# Substitutions in a minibinder against an Intestinibacter bartlettii protein

The target is the replication initiator A N-terminal domain-containing protein from Intestinibacter bartlettii.

Target sequence: MKFTILGFSHPAAYDLGLDINDLAILRWYIDFKESGYMNKKVIDGKEFYLVIYEYVLEDLPILGMKKDAVYRRFKKMCDKKILERRTINEGGKFPYFAIGENYAKLVDFTFIDEFIANLNNDDNAS

Starting binder sequence: SKKEKKKKLKKLKKKFKKKALKLLKKYQKAVIKDSGRKGVAKAQREFREELKALMPEFRKIKRAL

Predicted complex (target, then binder):
């Protein structure tokens, strides 16, 4: 049985090496970008969203971490292809992020492995 | 023949596995494109409906073998 944490698959988060703080930051990112208030740019035909790390600290003071730690957790999610990063130079270096391909693992509620296993075992159930 | 039925069933299971994995890929593209809670819920409903449509057809063909 798969359990969820903050709307993400717990087994998938465990397999990707994410902790609860990573999931809280990722939930913050997804919810903020879905709010319509997050600054965005289209880069290479894909929507990228501006992350201001201090907003994470302001919205999630329970994390108890500093900007460097938040930066490293966004970097970790990019290294794992959960997010993608582009840095835009507009009077300073501004980090933009988009959904990466491995995000789909964290929200995979298809139970496809159980479906395939049941196909193989269906002869015994009859 | 008994061997012919087993070969047909093995091919049928492989075909359904391919269809199920195609639905998974469709789900994966959908949640990347529409990644919030509403988009994930929609993708989950669509995946479940399409998967449910495959199972009665599979059982009907299997019973006919």
């Amino acid at each position: 049985m798969k359990f969820t944490i903050l709307g993400f698959s717990h087994p998938a988060a465990y397999d990707l090496g994410l902790d609860i703080n990573d999931l809280a930051i990722l939930r913050w990112y997804i919810d903020f970008k879905e709010s319509g208030y997050m600054n965005k740019k289209v880069i290479d035909g894909k929507e990228f969203y501006l992350v201001i790390y201090e907003y994470v600290l302001e919205d999630l003071p329970i994390l108890g971490m500093k900007k460097d730690a938040v930066y490293r957790r966004f970097k970790k999610m990019c290294d794992k292809k959960i997010l993608e990063r582009r840095t835009i130079n507009e009077g300073g270096k501004f980090p933009y992020f988009a959904i990466g391909e491995n995000y789909a693992k964290l929200v995979d509620f298809t139970f496809i492995d159980e479906f395939i296993a049941n196909l193989n075992n269906d002869d015994n159930a009859s | 023949s008994k061997k012919e039925k087993k070969k047909k069933l093995k091919k049928l299971k492989k075909k359904f596995k391919k269809k199920a994995l195609k639905l998974l890929k469709k789900y994966q593209k959908a949640v990347i494109k529409d990644s919030g809670r509403k988009g994930v819920a929609k993708a989950q409903r669509e995946f479940r409906e399409e998967l449910k449509a495959l199972m009665p057809e599979f059982r009907k063909i299997k019973r006919a073998l």

All structures and binding effects here are predictions drawn from computed models of the interface, not measurements.

## The binder's loop and the helices on either side

Trial 1 makes V31P and F47R in the starting binder, and predicted affinity falls sharply. V31, in helix 1, rests against target A104 and V107, while F47, in helix 2, covers target T110 and I112. The variant cannot be placed reliably, so the cause is an inference: proline may distort the helix, and arginine brings a charge to a largely nonpolar patch. The starting design remains the incumbent, the best design so far.

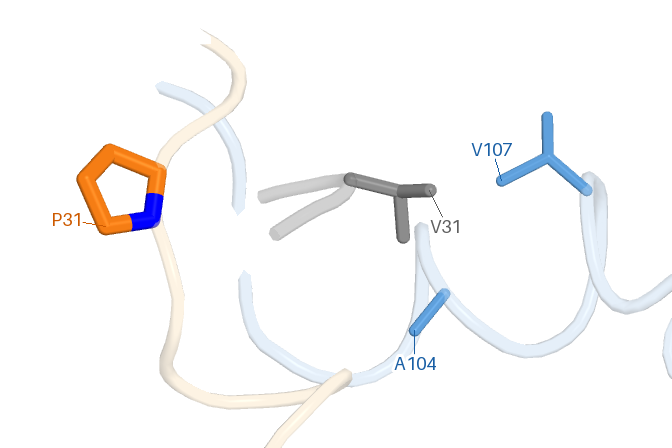
V31P overlaid on the incumbent's pose near target A104 and V107, with the old side chain gray, the new one orange and target residues blue. Here and below, any dashes link polar atoms that lie close in one sampled model; a bond that most other predictions lack is treated as absent in the text.

In trial 2, Q28L with S35N is predicted to be strongly deleterious. Binder Q28, in helix 1, touches target A104. S35, in the binder's loop, hydrogen bonds to target K33, lies against target I99 and Y103, and makes a backbone hydrogen bond with the latter. No dependable binding mode emerges. Asparagine is still polar but may be too large for the serine's niche, although Q28L could share the blame.

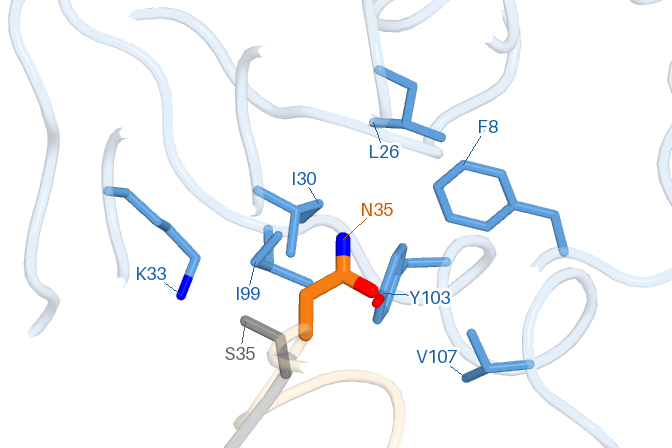
S35N superimposed on the incumbent's pose, among target residues including I30, K33, I99 and Y103.

Trial 3 pairs K13N with I32Y, both in helix 1, and predicted affinity drops steeply. Binder K13 forms a salt bridge with target D123, which neutral asparagine cannot preserve. Binder I32 fits against target I99, E101 and A104, where a long, rigid tyrosine may be a poor replacement for a compact branched group. The variant's own contacts are uncertain.

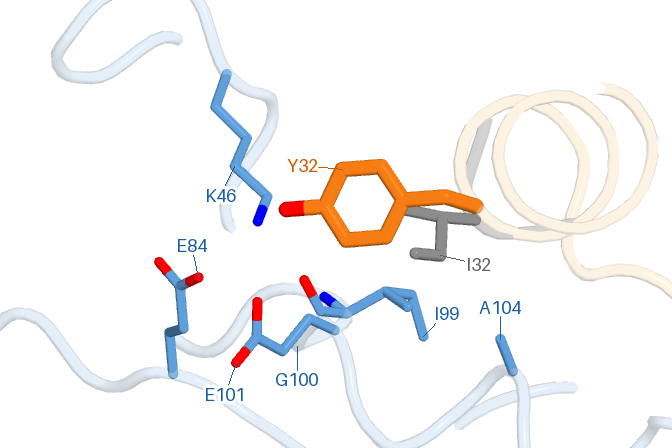
I32Y laid over the incumbent's pose, with target I99, G100, E101 and A104 nearby.

With S35L and Q44Y in trial 4, predicted affinity again falls a long way. Leucine lacks the hydroxyl that lets binder S35 hydrogen bond to target K33, and tyrosine adds bulk where Q44, in helix 2, meets target F109. The model finds no convincing placement. Both replacements of S35 are larger than serine, which suggests limited room, though neither is tested alone.

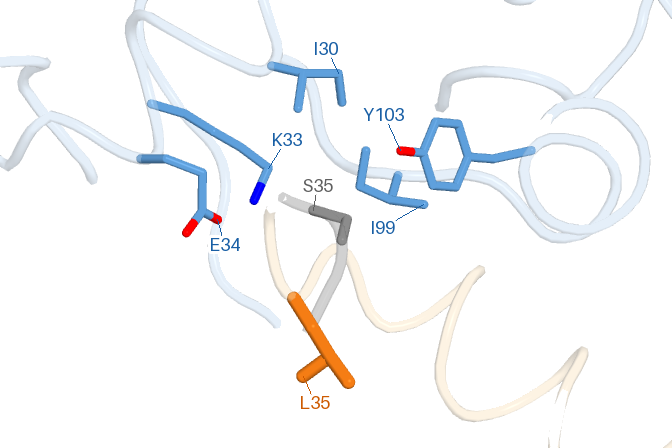
S35L overlaid on the incumbent's pose beside target I30, K33, E34, I99 and Y103.

Trial 5 introduces I32F and L51F, a pair predicted to be highly deleterious. In the incumbent, I32 lies on target I99, E101 and A104, and L51, in helix 2, on target F115. Both substitutions stay hydrophobic, yet the variant has no trustworthy docked position. Shape may therefore matter at one or both sites, consistent with the earlier tyrosine at binder position 32.

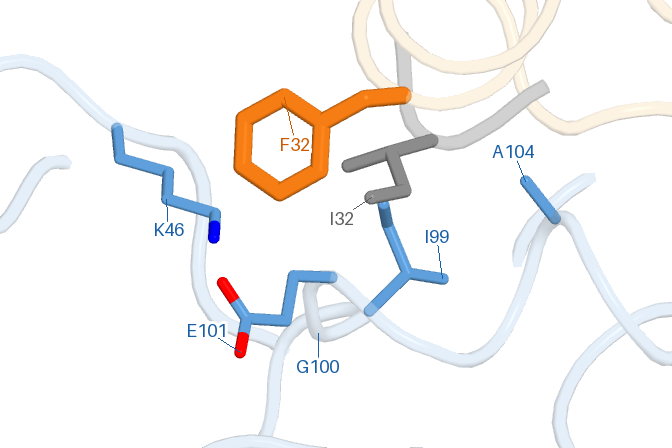
I32F with target K46, I99, G100, E101 and A104.

## The helical faces along target V107 to L119

Trial 6 combines L9P with F47V, and predicted affinity falls heavily. Binder L9, early in helix 1, only grazes target D123, so proline there would more plausibly harm the helix than remove an important contact. Valine at binder position 47 is probably too short to span target T110 and I112 as phenylalanine does. Without a reliable complex, neither explanation can be checked.

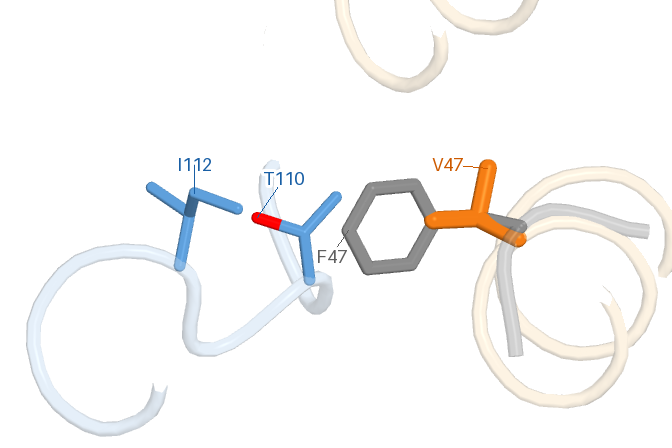
F47V superimposed on the incumbent's pose next to target T110 and I112.

F16L and V40W, in trial 7, are together predicted to be strongly deleterious. Binder F16, in helix 1, makes only marginal contact with target L119, whereas V40, near the start of helix 2, sits against target V107 and F109. The new arrangement is unresolved, but a tryptophan in a space that suits valine could push the two proteins apart.

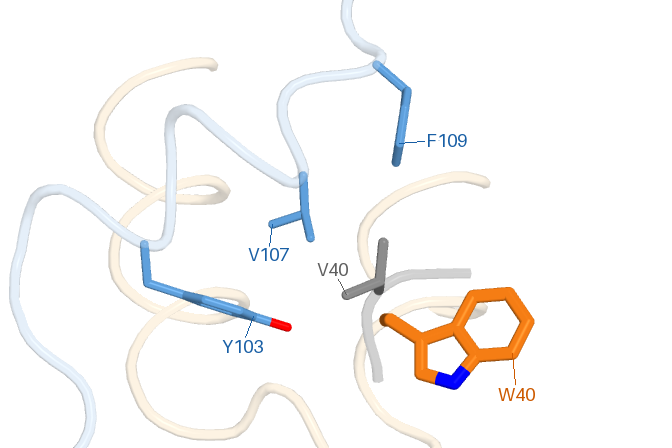
V40W laid over the incumbent's pose among target Y103, V107 and F109.

Trial 8 makes V31I and G36S, and there is a large fall in predicted affinity. Isoleucine adds just one carbon where binder V31 meets target A104 and V107. Binder G36 brushes target I30 and E34 from the loop, where glycine may permit a turn that serine resists. The variant has no well-defined pose, and either a snug fit or a constrained turn could explain such sensitivity to small changes.

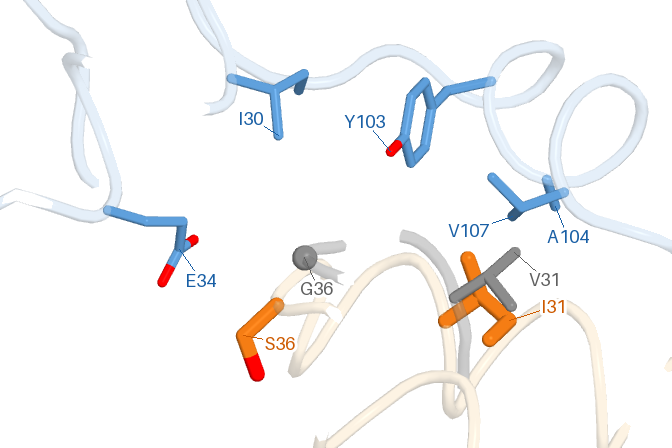
V31I and G36S with target I30, E34, Y103, A104 and V107.

In trial 9, L21F with Q44S is predicted to be about neutral. Binder L21, in helix 1, scarcely reaches target I112, while phenylalanine settles against both I112 and I116 of the target. Serine at binder position 44 gives up most of the contact with target F109. Elsewhere, binder K13 and K17 gain hydrogen bonds to target N120 and binder F16 engages target L119, but binder I32 loses target A104. Gains and losses may cancel, and neither substitution is carried forward.

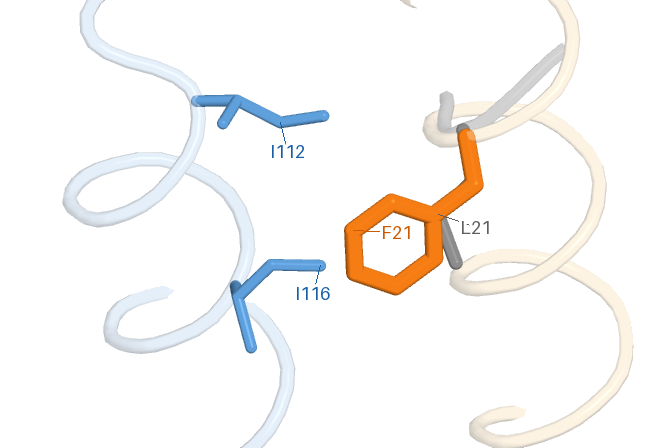
L21F beside target I112 and I116.

Trial 10 tests A20E and R37W, and predicted affinity falls sharply. Binder A20, in helix 1, faces the ring of target F115, an unfavorable setting for a carboxylate. Binder R37, at the start of helix 2, lies against target R27 despite their like charges. Tryptophan would remove that repulsion, but any relief appears outweighed by its bulk or by the glutamate. The variant cannot be positioned with confidence.

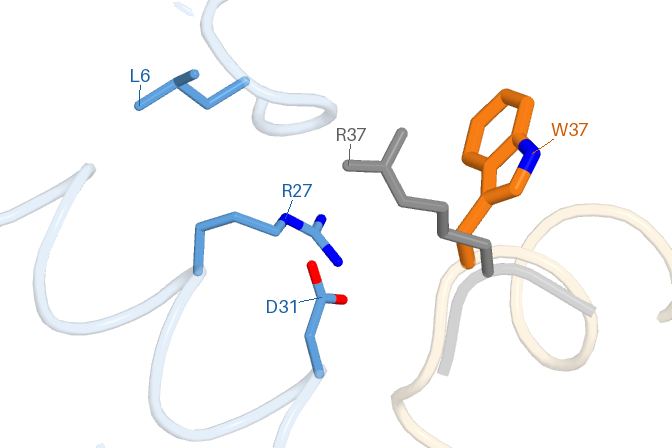
R37W overlaid on the incumbent's pose near target L6, R27 and D31.

The substitutions of trial 11, V31M and F47M, are predicted to be very deleterious. Methionine keeps both binder sites nonpolar, but no credible complex results. Its flexible chain may reproduce neither valine's compact fit against target A104 and V107 nor the broad face that phenylalanine presents to target T110 and I112.

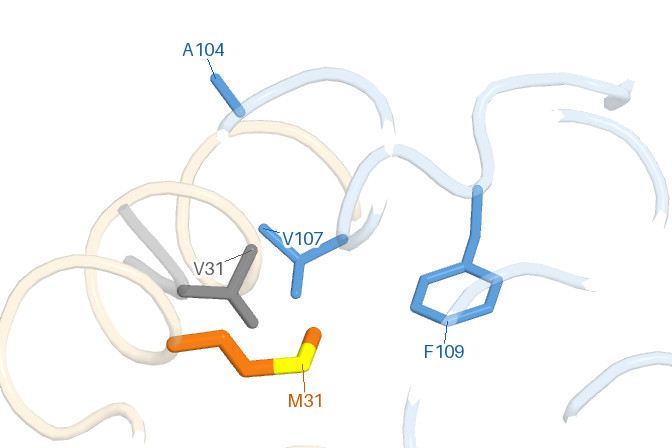
V31M with target A104, V107 and F109.

Trial 12 brings in L21I and L51D, and predicted affinity drops far below the incumbent's. Binder L21 has only a glancing contact with target I112, while binder L51 lies directly on target F115. The new contacts are unknown, but aspartate is the likelier culprit, since burying its charge against an aromatic ring is costly.

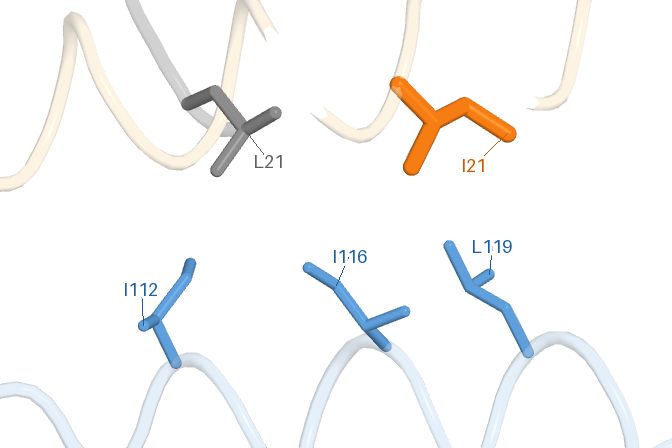
L21I superimposed on the incumbent's pose alongside target I112, I116 and L119.

When trial 13 makes L9H and A20Y, predicted affinity falls steeply. Histidine loses the faint contact of binder L9 with target D123. Tyrosine at binder position 20 touches target I112 as well as the target F115 that alanine already reaches. The contacts alone do not explain the fall, though a large ring here might keep the neighboring side chains from seating well.

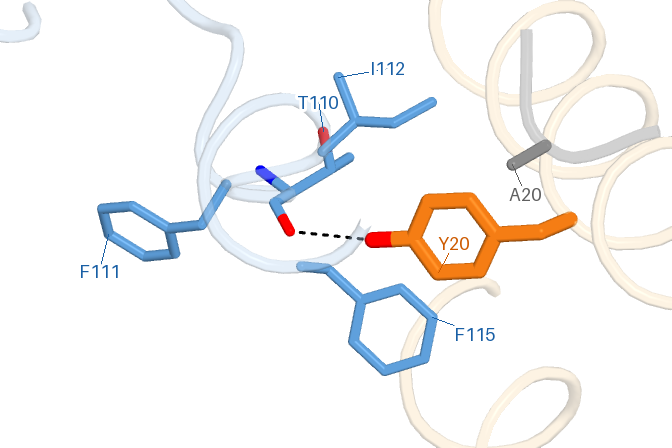
A20Y among target T110, F111, I112 and F115.

Trial 14, L9F with F47L, is predicted to be strongly deleterious. Binder L9 is peripheral, near target D123, while F47L removes the ring that covers target T110 and I112. The variant's placement is unreliable. Arginine, valine, methionine and leucine at binder position 47 all accompany large losses, suggesting a need for phenylalanine, although each comes with a second substitution.

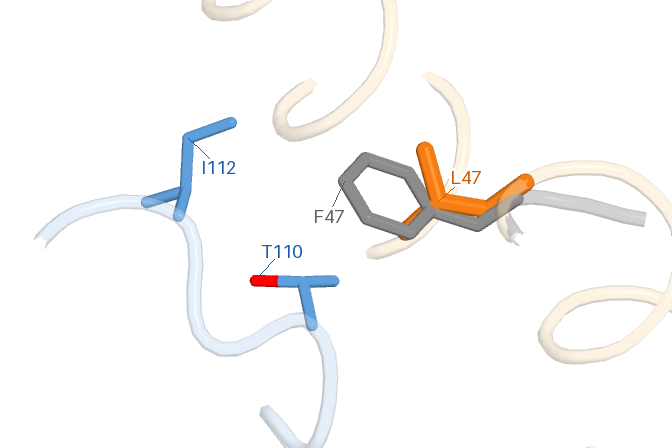
F47L laid over the incumbent's pose at target T110 and I112.

Trial 15 combines A20G with M55L, and predicted affinity rises. Where binder A20 presses on target F115, glycine only skims target I112 and F115. In helix 2, M55 contacts target F115 and L119, and its leucine replacement contacts target F115 and N118. Binder F16, L54 and F58 gain contacts with target L119, F115 and D122, respectively. Removing the methyl group may let both helices settle closer, which would fit the losses with glutamate and tyrosine at position 20, but the leucine could also be responsible. Both substitutions enter the incumbent.

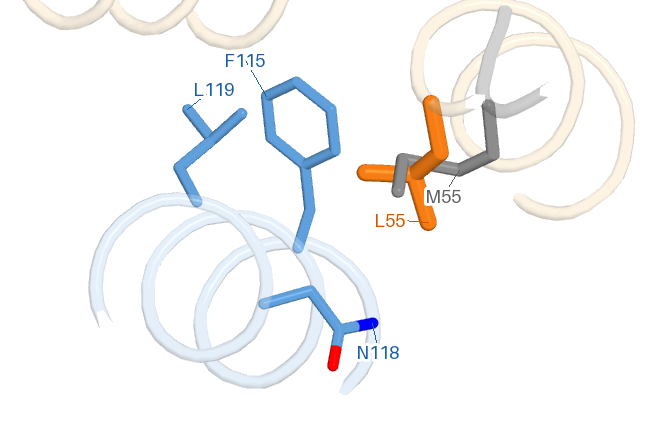
M55L with target F115, N118 and L119.

## Around target F109, and the binder's outer positions

In trial 16, K17M and V40T are added to the new incumbent, and predicted affinity falls sharply. Binder K17, in helix 1, leans on target I116, and binder V40 on target V107. Methionine keeps a long side chain but removes a charge near an acidic stretch of the target. Threonine resembles valine in shape but puts a hydroxyl at a nonpolar contact. Either could matter, and no dependable pose distinguishes them.

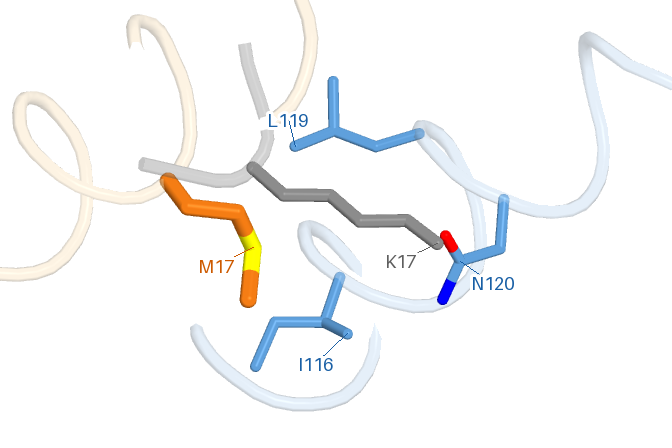
K17M near target I116, L119 and N120.

Trial 17 pairs L23I with Q44L and is predicted to be highly deleterious. Binder position 23, in helix 1, has no persistent target contact with either side chain. Binder Q44 touches target F111 in this incumbent, while leucine meets target F109. Binder L24 gains target I112, and binder K62 loses its packing against target D122. These shifts do not readily explain so large a fall.

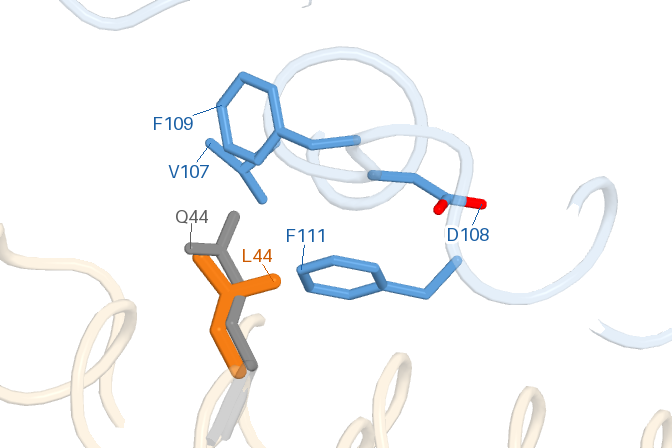
Q44L with target V107, D108, F109 and F111.

Trial 18 pairs Q44L with E50D, and predicted affinity rises. Binder position 44 trades target F111 for target F109 and T110, a surface that plausibly suits a nonpolar side chain. Position 50, in helix 2, has no lasting target contact before or after. Binder F47 gains target I112, and K62 again loses packing against target D122. Both substitutions are carried forward.

Since trials 17 and 18 share Q44L and the same parent, their difference lies with L23I, E50D or both. Isoleucine, branched close to the backbone, may disturb the binder's own fold, but the effect of Q44L alone remains unknown.

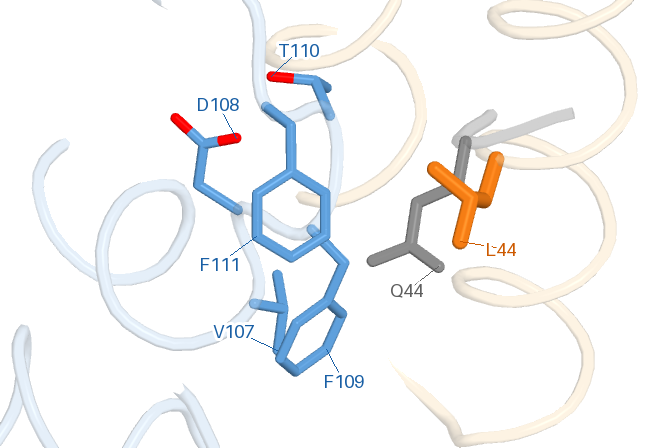
Q44L beside target V107, D108, F109, T110 and F111.

With K5R and K52R in trial 19, predicted affinity falls, though less than in the earlier losses. These positions, in helices 1 and 2 respectively, keep their charge and make no consistent target contact. Binder L21 and L24 gain target I112, and binder Y27 gains packing on target V107. However, L24 and Y27 lose target T110, and binder V40 loses target F109. An indirect shift in how the helices sit may be responsible, and the incumbent is unchanged.

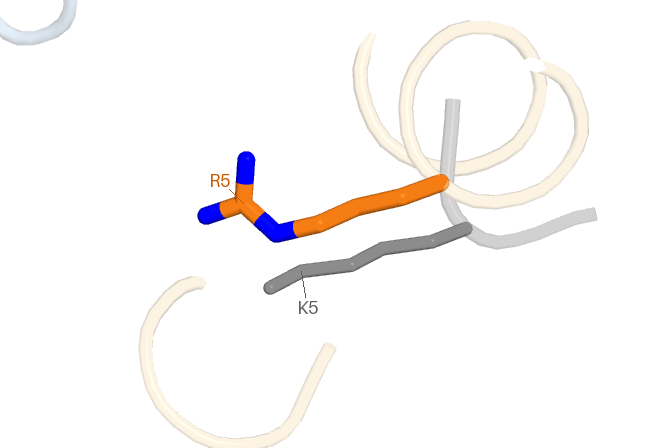
K5R on the binder, with no target residue close enough to be drawn.

## The interface as a whole

The best design overall is that of trial 18, which carries A20G, Q44L, E50D and M55L and has higher predicted affinity than the start.

Final binder sequence: SKKEKKKKLKKLKKKFKKKGLKLLKKYQKAVIKDSGRKGVAKALREFREDLKALLPEFRKIKRAL

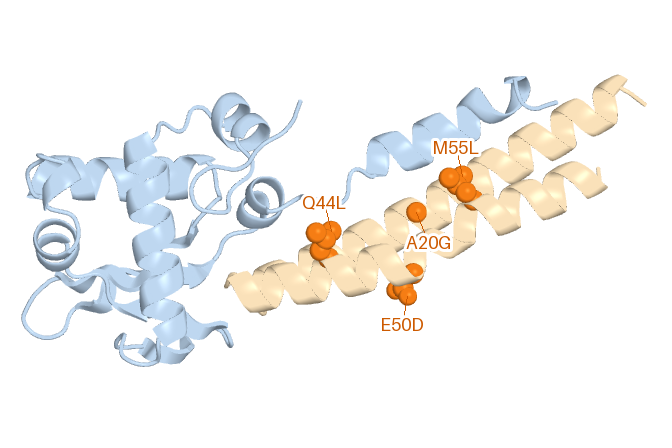
The final complex, with the target pale blue, the binder pale orange and side chains that differ from the start as orange spheres.

The predictions favor a closely fitted, mostly nonpolar face across both binder helices. Near the loop, compact branched side chains at binder V31, I32 and V40 cover target I99, A104, V107 and F109. In the middle, binder L24, Y27, L44 and the aromatic F47 gather around target T110. Farther along, leucines at binder positions 51, 54 and 55 meet target F115, with a very small residue favored at position 20, while binder F16 and F58 cover target L119.

Polar contacts complete the modelled interface. A small hydrogen-bonding residue, binder S35, engages target K33 and Y103, and binder Y27 bonds to the backbone of target V107. Positive side chains meet the target's acidic end: binder K13 pairs with target D123, and binder R59 and K62 with target D122.

Because every trial changes two residues, preferences at single positions are inferences. On that basis, the predictions disfavor proline in the binder's helices, acidic residues facing target F115, aromatic bulk at binder positions 20, 32 and 40, larger residues at loop positions 35 and 36, and replacement of binder V31 or F47. They also argue for caution with conservative substitutions away from the interface, which can lower predicted affinity too.